The surface this binder covers, on the DUF5666 domain-containing protein from Lentzea, is mostly greasy: a run of β-strands rich in valine, alanine and isoleucine, flanked by loops that offer phenylalanine, leucine, proline and glycine. Exposed strand backbone adds a few places to hydrogen bond. The binder is a 77-residue, three-helix minibinder. All structures here are computed models, and every effect on binding is likewise a calculated judgement of the interface, not a laboratory measurement.

Target sequence: MPKLLSLAAALLTTVALTTSPALAAEPATATADFQEALFSPVDGTLDFEETADGIKVVGKFQKGFASSSPDDYQLQVLDNTTVVVDFSKDFQKVAEITPPAVEEFEFTTKTKQKIADIRNEDVVIRQLVDVAAGIKVQAEIGRTKVVK
Starting binder sequence: DEVTEEDLEYLERLVKKAAKAIKKSSSEKKEELLQSIASGKQLIYNIRKFGYSVSKEAFERFLKKFASLLEDFLKNQ

Folding the sequences together gives this model.
Amino acid sequence: MPKLLSLAAALLTTVALTTSPALAAEPATATADFQEALFSPVDGTLDFEETADGIKVVGKFQKGFASSSPDDYQLQVLDNTTVVVDFSKDFQKVAEITPPAVEEFEFTTKTKQKIADIRNEDVVIRQLVDVAAGIKVQAEIGRTKVVK
Amino acid sequence: DEVTEEDLEYLERLVKKAAKAIKKSSSEKKEELLQSIASGKQLIYNIRKFGYSVSKEAFERFLKKFASLLEDFLKNQ
């Protein structure tokens, strides 16, 4: 019985020591919270996690998606006007849109960019809108900072 | 102090006038008006279809900006 008690004590002690926040090896993460406003109708969240091959994105939107066609949307991280990471194609592949909402989704975009490269940059959502016959524009429907 | 259907109909008339005017021209100076047309159409659609809540003050601020852009555009034709 002393060997079993010793193993149990060691496991509990090891777990407690290895769960110290300073030594935990956790993937880099970030979030973006879209809050509905007059010219930013998107309301919802994105969660980003760094992976070996890119960035994992988990998201859900309650409002702002007027078109049911995923192909109408762009989802990008911008530094001013420069695209840092383009999530659009992966979003379009998985998004299930019941206007005005998007069901919870998950994808991983292959990229060399890290969470540190997107932190404090804008994540922007645009929708393709018909403004006149033969003229379409990508209209911004949401913009927020990537934080943490 | 909510946005009424009469308010929406007025904005809709301005948006239609802007869309008609912009079809006649290819000027690159029109990007801001094009974006505003898109924003106006989305605003009208979201309020009517999804009951999007918009303050009268925010709506009037957009309407004033839109009307100004359209007026400037028409003067420079």

In the starting model, helix 2 does most of the work. Binder Leu34, Ile37, Ala38 and Gln42 lie over target Val137, Val131 and Val129, while Gln35 and Lys41 hydrogen bond to the backbone of target Gln138 and Asp130. Further along, binder Tyr45 and Phe50 reach target Ala66, Pro99 and Pro100. Helix 1 adds Lys23 against target Ala132, and helix 3 adds Ala58 and Phe62 against target Leu38 and Phe39. Each design below changes the current template, which is replaced only when the modelled interface improves.

What if the middle of helix 2 gets a proline and helix 3 swaps an aromatic for a flexible chain, A38P/F62M?

Prediction: the modelled interface deteriorates sharply, and the template stays. Ala38 sat on target Val129 and Phe62 on target Phe39; the new model settles on no trustworthy pose, so its contacts can't be read. Proline tends to break helices, which may be part of the trouble, but the pair isn't separated.

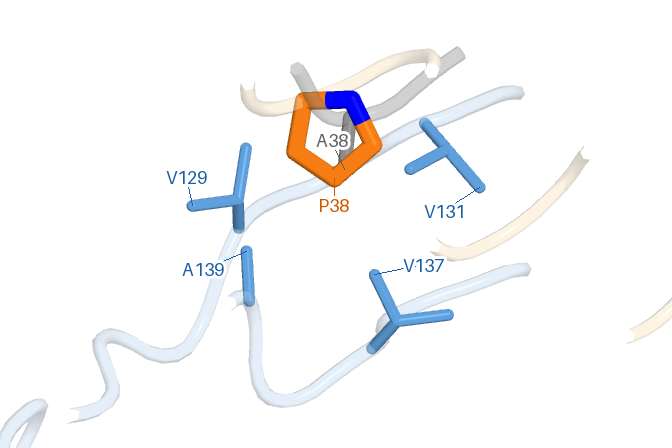
Close-up of A38P, with the old side chain in gray, the new one in orange and target Val129, Val131, Val137 and Ala139 in blue. In every panel, a dashed line is a polar contact in that particular model; the text follows the consensus of the predictions, so the two can differ.

Can helix 1 trade a charge for grease while helix 2 trades one small polar residue for another, K23L/S39N?

Prediction: this is expected to be a much stronger binder, and it becomes the template. Lys23 rested on target Ala132; Leu23 covers both Ala132 and Ala133. Asn39 keeps the contact with target Phe39 that Ser39 had. A nonpolar side chain plausibly suits the alanine pair better than a charged one, though the two mutations were made together.

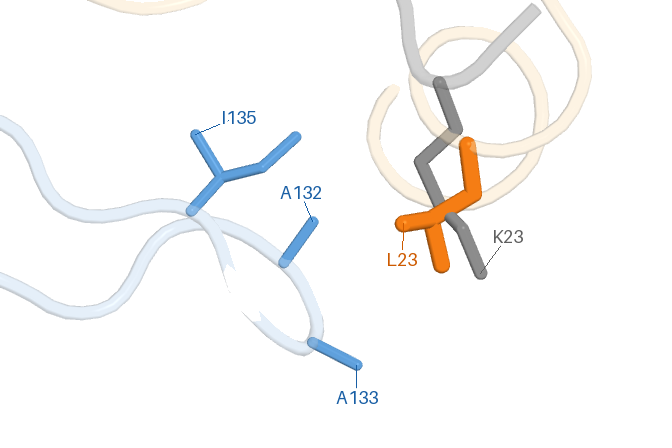
Close-up of K23L beside target Ala132, Ala133 and Ile135.

How does helix 2 respond to a more flexible nonpolar residue near its start and a ring further along, L34M/N46H?

Prediction: the modelled interface improves, and both mutations are carried forward. Leu34 had only slight contact with target Val131, Ile135 and Val137, whereas Met34 packs firmly on the two valines. Asn46 grazed target Pro41 and Ala66; His46 sits against both, plus Gly64. Binder Ala19 also gains target Ala132. The larger His46 side chain probably helps fill the loop pocket.

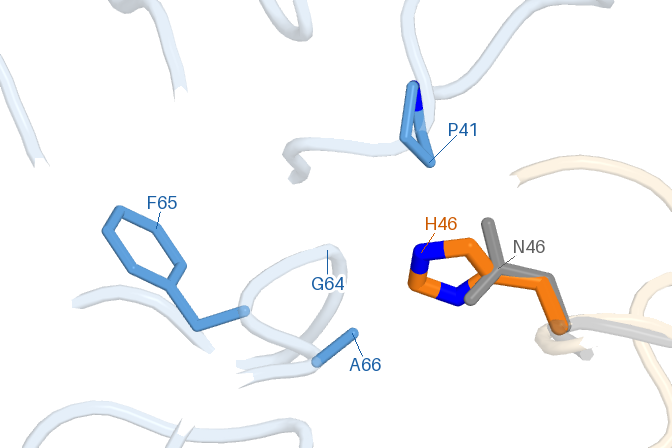
Close-up of N46H beside target Pro41, Gly64, Phe65 and Ala66.

Does helix 2 tolerate a proline early on and a smaller residue facing the strands, K30P/I37A?

Prediction: this is expected to be a far weaker binder, so the template holds. Lys30 had no lasting contact with the target, while Ile37 covered target Val131. The model no longer gives a reliable pose. Losing nonpolar bulk at 37 and placing proline in a helix are both plausible causes, and the design can't tell them apart.

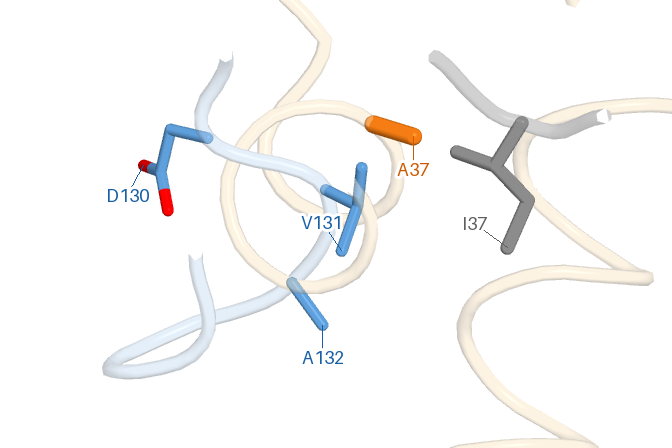
Close-up of I37A, laid onto the earlier design's pose, beside target Asp130, Val131 and Ala132.

What about a positive charge on helix 1 and the loss of a hydroxyl on helix 2, I22R/Y45F?

Prediction: the modelled interface deteriorates severely, and the template is unchanged. Ile22 lightly touched target Ile135, and Tyr45 packed on target Ala66. Neither new contact can be judged, because the predicted pose is unreliable. A charged arginine is a poor match for a nonpolar neighbor such as Ile135, which makes it a reasonable suspect, not a proven one.

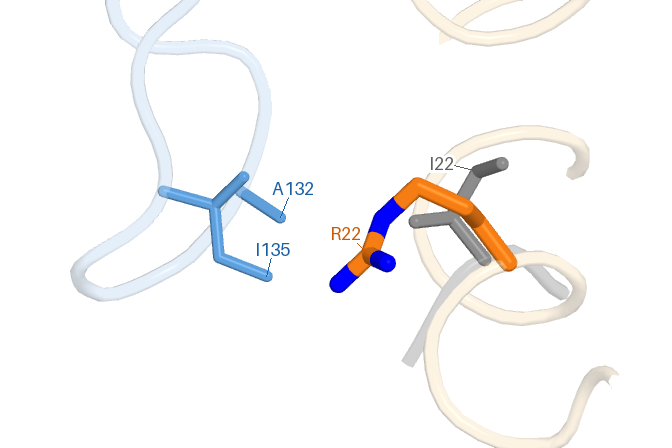
Close-up of I22R beside target Ala132 and Ile135.

Could helix 2 use a large aromatic at one position and a charge at another, K30W/M34K?

Prediction: this is expected to be a weaker binder, and the template stays. Residue 30 makes no steady contact as either lysine or tryptophan. Met34 packed on target Val131 and Val137; Lys34 leans on Ile135 and Val137 instead. The likely cost is a charge set among nonpolar side chains.

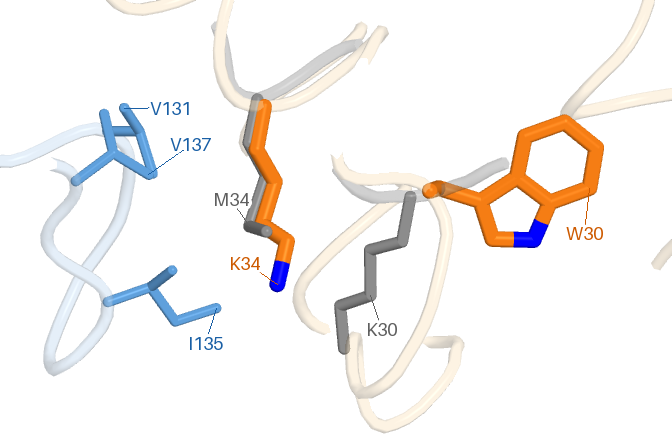
Close-up of K30W/M34K beside target Val131, Ile135 and Val137.

What if a proline goes in close to the start of helix 2 and a polar residue further on turns nonpolar, E28P/Q42L?

Prediction: the modelled interface improves, and this design is the new template. Residue 28 doesn't steadily touch the target before or after. Gln42 gave a hydrogen bond to target Gln127 and packed on Val129; Leu42 gives up the bond and keeps the packing. Binder Ile22 now rests on target Ala132 and Ile135. Leucine's match to a nonpolar strand may outweigh the lost bond, but E28P could contribute too.

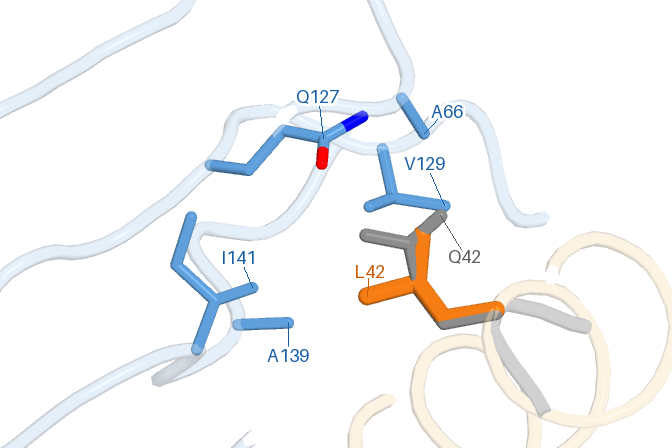
Close-up of Q42L beside target Ala66, Gln127, Val129, Ala139 and Ile141.

Would longer, flexible methionines reach more of the target, A19M/L42M?

Prediction: this is expected to be a weaker binder, and the template stands. Met42 does touch target Gln127 as well as Val129, and residue 19 moves from target Ala132 to Val131. Ile22 picks up Val131 but loses Ile135, and His46 loses Ala66. Accommodating the bulkier side chains may disturb these neighbors.

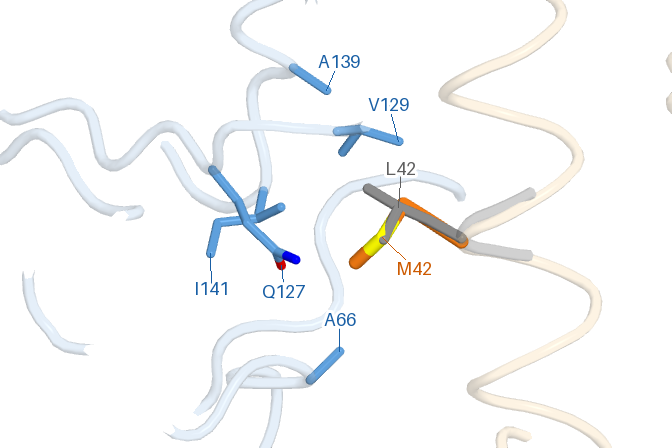
Close-up of L42M beside target Ala66, Gln127, Val129, Ala139 and Ile141.

Does it matter which of two helix 2 aromatics carries the hydroxyl, Y45F/F50Y?

Prediction: the modelled interface is essentially unchanged, so the template is kept. Phe45 still packs on target Ala66, and Tyr50 still packs on Pro99 and Pro100. The aromatic ring, more than the hydroxyl, seems to be what counts at both positions.

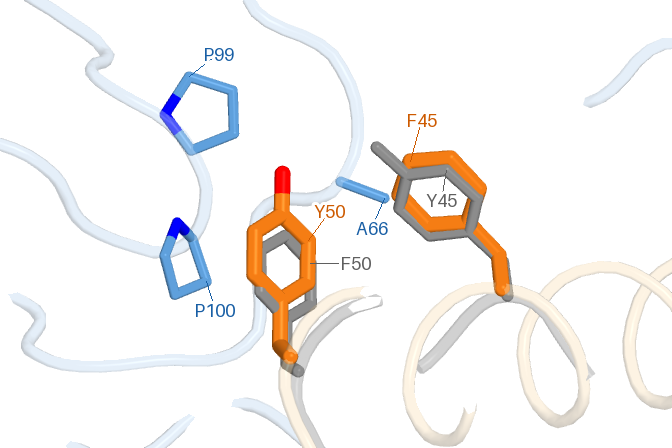
Close-up of Y45F/F50Y beside target Ala66, Pro99 and Pro100.

Can the binder give up a polar side chain on helix 2 and a hydroxyl in its loop, Q35I/Y52F?

Prediction: binding is expected to be about as strong as before, with no change of template. Gln35's hydrogen bond to the backbone of target Gln138 disappears, and Ile35 finds no steady partner. Residue 52 keeps target Glu36 but exchanges Pro41 for Ala37. The lost hydrogen bond appears to be worth little here.

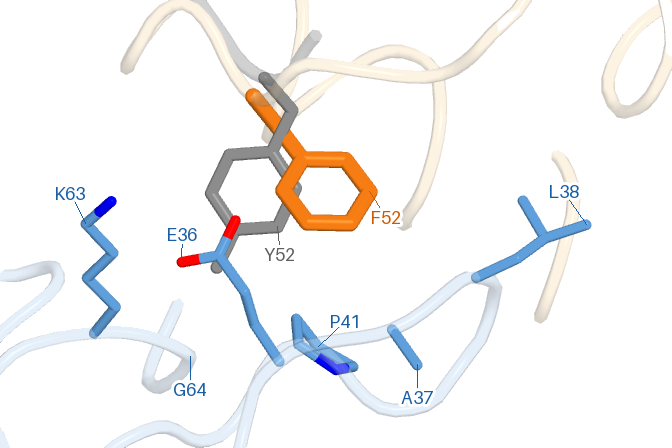
Close-up of Y52F beside target Glu36, Ala37, Leu38, Pro41, Lys63 and Gly64.

How do neighboring leucines on helix 2 fare when one is trimmed and the other becomes acidic, L42V/L43E?

Prediction: the modelled interface deteriorates heavily, and the template remains. The whole binder shifts. Leu42 leaves target Val129 and Leu43 leaves Phe39; their replacements only brush Glu140, and Arg126 and Gln138. Contacts from Ala19 and Ile22 on helix 1 vanish as well. A negative charge in place of a greasy contact is a likely contributor.

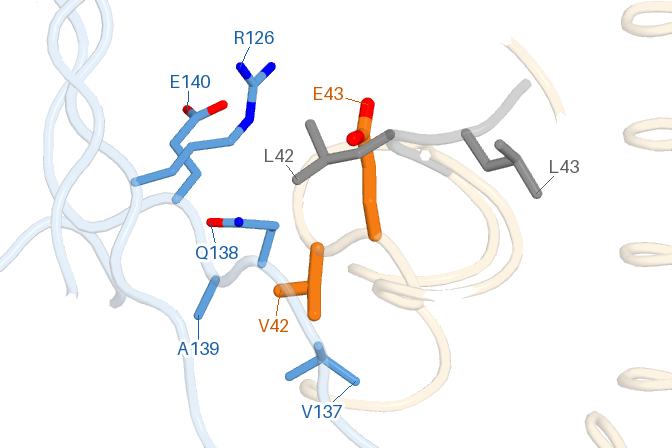
Close-up of L42V/L43E, with the old binder laid onto the new pose, beside target Arg126, Val137, Gln138, Ala139 and Glu140.

What if helix 2 swaps a lysine for an aromatic and a leucine for a small polar residue, K41Y/L42T?

Prediction: this is expected to be a far weaker binder, and the template is untouched. Lys41 had hydrogen bonded to the backbone of target Asp130, and Leu42 had covered Val129. With no dependable pose, the fate of either contact is unknown. Tyrosine lacks lysine's charge and threonine is less greasy than leucine, so either could be at fault.

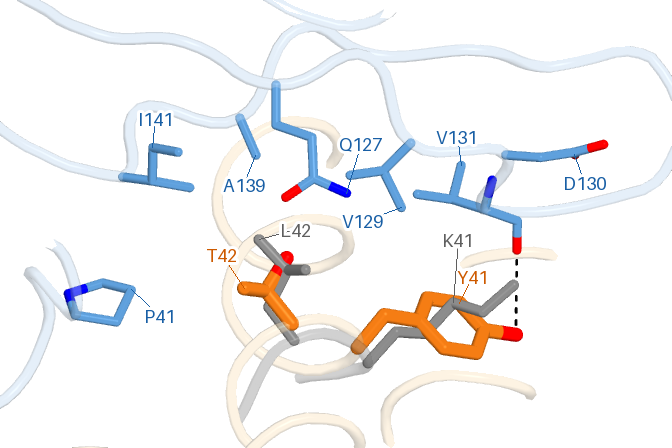
Close-up of K41Y/L42T beside target Pro41, Gln127, Val129, Asp130, Val131, Ala139 and Ile141.

Is a reshaped nonpolar residue acceptable next to an added hydroxyl on the same helix, L43I/F50Y?

Prediction: the modelled interface comes out level with the template, which stays. Ile43 packs on target Leu38 as well as Phe39. Tyr50 keeps both prolines and hydrogen bonds to the backbone of Pro99, while binder Tyr52 gains target Lys63 and the backbone of Gly64. The contacts don't show why these gains bring no improvement.

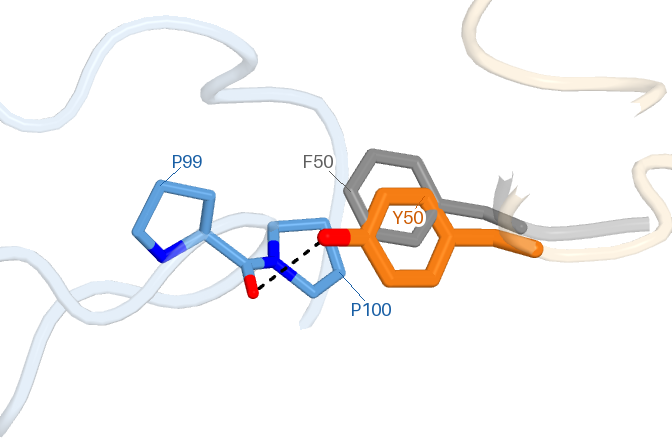
Close-up of F50Y beside target Pro99 and Pro100.

Can helix 2 take an acid where it has methionine and an aromatic where it has lysine, M34D/K41F?

Prediction: the modelled interface worsens greatly, and the template holds. Asp34 barely meets target Val137 and loses Val131. Phe41 does pack on target Val129 and Val131, but the hydrogen bond to Asp130's backbone is gone. Contacts from Ala19 and most of those from His46 go too. An acid facing valines is an obvious mismatch, though K41F may also hurt.

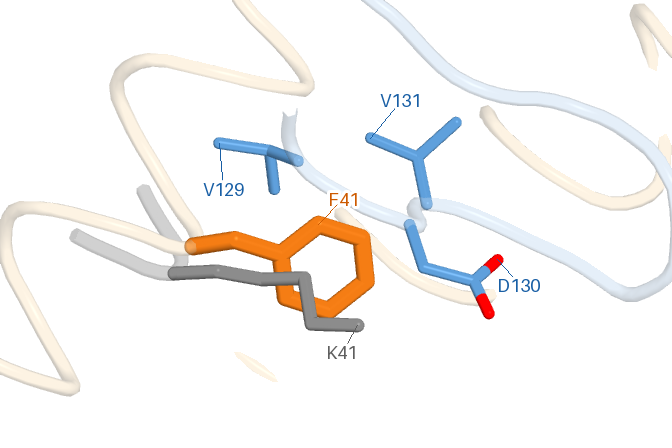
Close-up of K41F beside target Val129, Asp130 and Val131.

Is there room for a very large side chain at the center of helix 2, with a flexible one replacing an aromatic later on, A38W/F50M?

Prediction: this is expected to be a much weaker binder, and the template is retained. Trp38 covers target Val129 and Ala139, but the binder moves. Leu42 loses Val129, Gln35 redirects its hydrogen bond from Gln138 to the backbone of Glu140, and Met50 no longer holds the two prolines. Tryptophan's size probably forces some of this rearrangement.

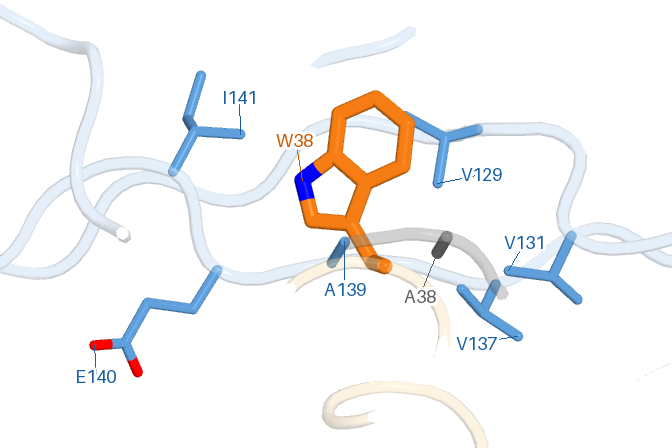
Close-up of A38W beside target Val129, Val131, Val137, Ala139, Glu140 and Ile141.

What do two isoleucines side by side on helix 2 do, M34I/Q35I?

Prediction: the modelled interface holds level, so the template remains. Ile34 packs on target Val131, Ile135 and Val137, one more partner than Met34 had. Ile35 loses the hydrogen bond to Gln138 and only skims Val137. Lys41 gains Val131, while Ala19 and Leu43 lose their contacts. Residue 34 evidently accepts another nonpolar shape.

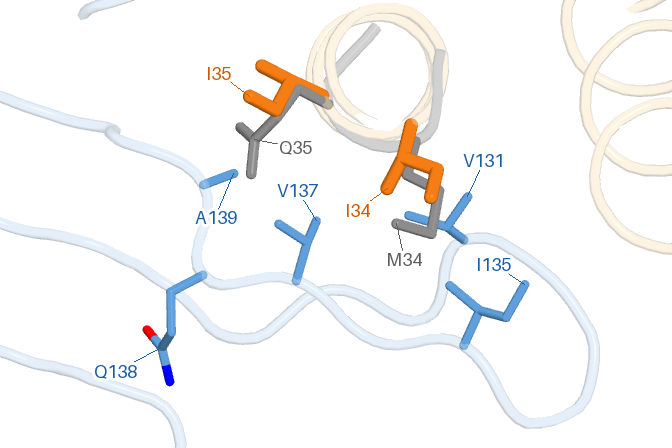
Close-up of M34I/Q35I beside target Val131, Ile135, Val137, Gln138 and Ala139.

What if helix 1 gets its original lysine back and helix 2 has a branched residue in place of leucine, L23K/L42I?

Prediction: this is expected to be a weaker binder, and the template stays. Lys23 keeps target Ala132 but drops Ala133. Ile42 still packs on Val129, yet His46 loses Ala66 and Tyr52 loses Pro41. The return of a charge beside the alanines is a plausible cost, with L42I possibly adding to it.

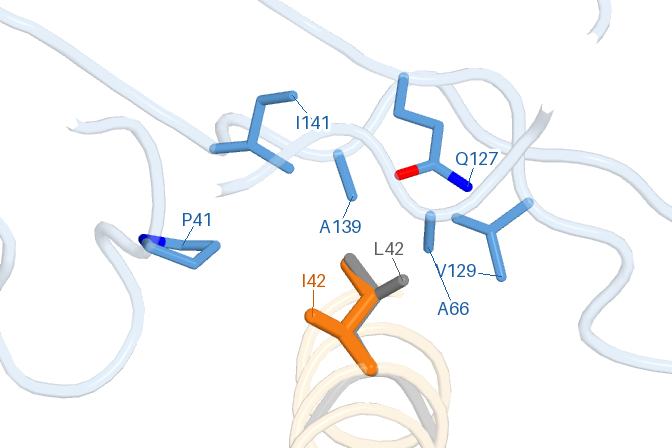
Close-up of L42I beside target Pro41, Ala66, Gln127, Val129, Ala139 and Ile141.

Finally, can nonpolar residues on helices 2 and 3 be reshaped or enlarged, I37L/A58M?

Prediction: the modelled interface deteriorates, and the template is not replaced. Leu37 still covers target Val131, and Met58 packs on Leu38, which Ala58 only grazed. But Ile22 loses both Ala132 and Ile135, and Met34 loses Val131. The new side chains may upset the fit of helices 1 and 2, though the contacts don't say which one is responsible.

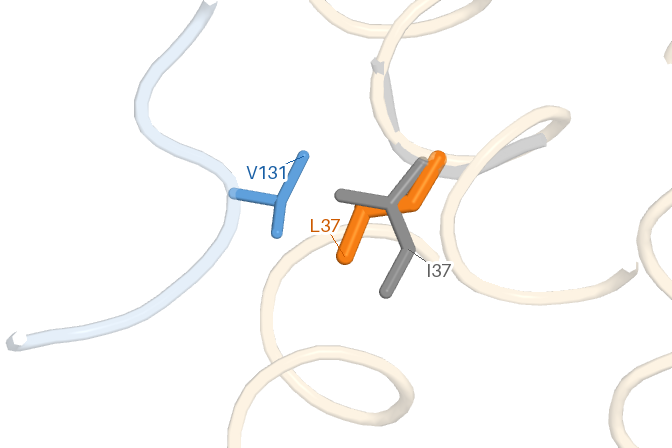
Close-up of I37L beside target Val131.

The best design is thus the template set by E28P/Q42L, which also carries K23L/S39N and L34M/N46H. Its interface is predicted with confidence and is expected to be much stronger than the starting one.

Final binder sequence: DEVTEEDLEYLERLVKKAAKAILKSSSPKKEELMQSIANGKLLIYHIRKFGYSVSKEAFERFLKKFASLLEDFLKNQ

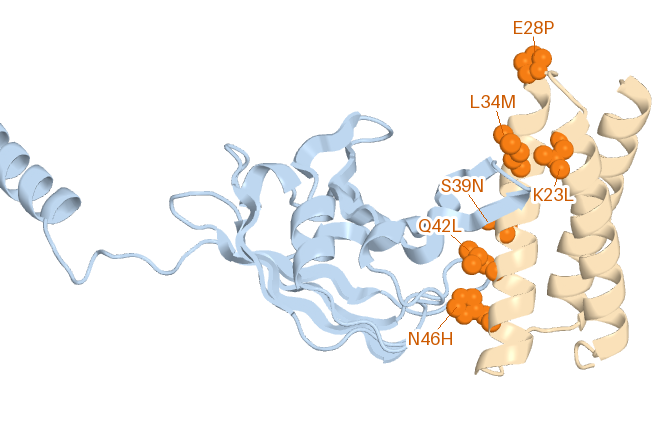
The whole final complex, with the target in pale blue, the binder in pale orange and the side chains that differ from the start as orange spheres.

What does this target want from a binder? The predictions favor a nonpolar face on helices 1 and 2 laid over the valine, alanine and isoleucine strands. Position 23 does best as leucine, and position 22 is best left as isoleucine. Position 34 accepts methionine or isoleucine, but designs with lysine or aspartate there score worse. Position 42 favors leucine: every design that replaces it with methionine, valine, threonine or isoleucine loses ground, always with a second mutation alongside. Position 37 looks best as isoleucine, and position 38 as a small alanine, with the same caution about paired changes.

Around the loops, aromatic rings suit positions 45, 50 and 52, with or without the hydroxyl, and histidine at 46 fits beside Pro41, Gly64 and Ala66. Position 43 wants a nonpolar side chain, leucine or isoleucine, near Leu38 and Phe39.

Polar contacts need judging one at a time. Lys41, bonded to the backbone of Asp130, is worth keeping, since both designs that replace it fall sharply, whereas Gln35's bond looks dispensable. The predictions advise against charges facing the strands, proline well inside helix 2, and extra bulk where the helices already fit closely.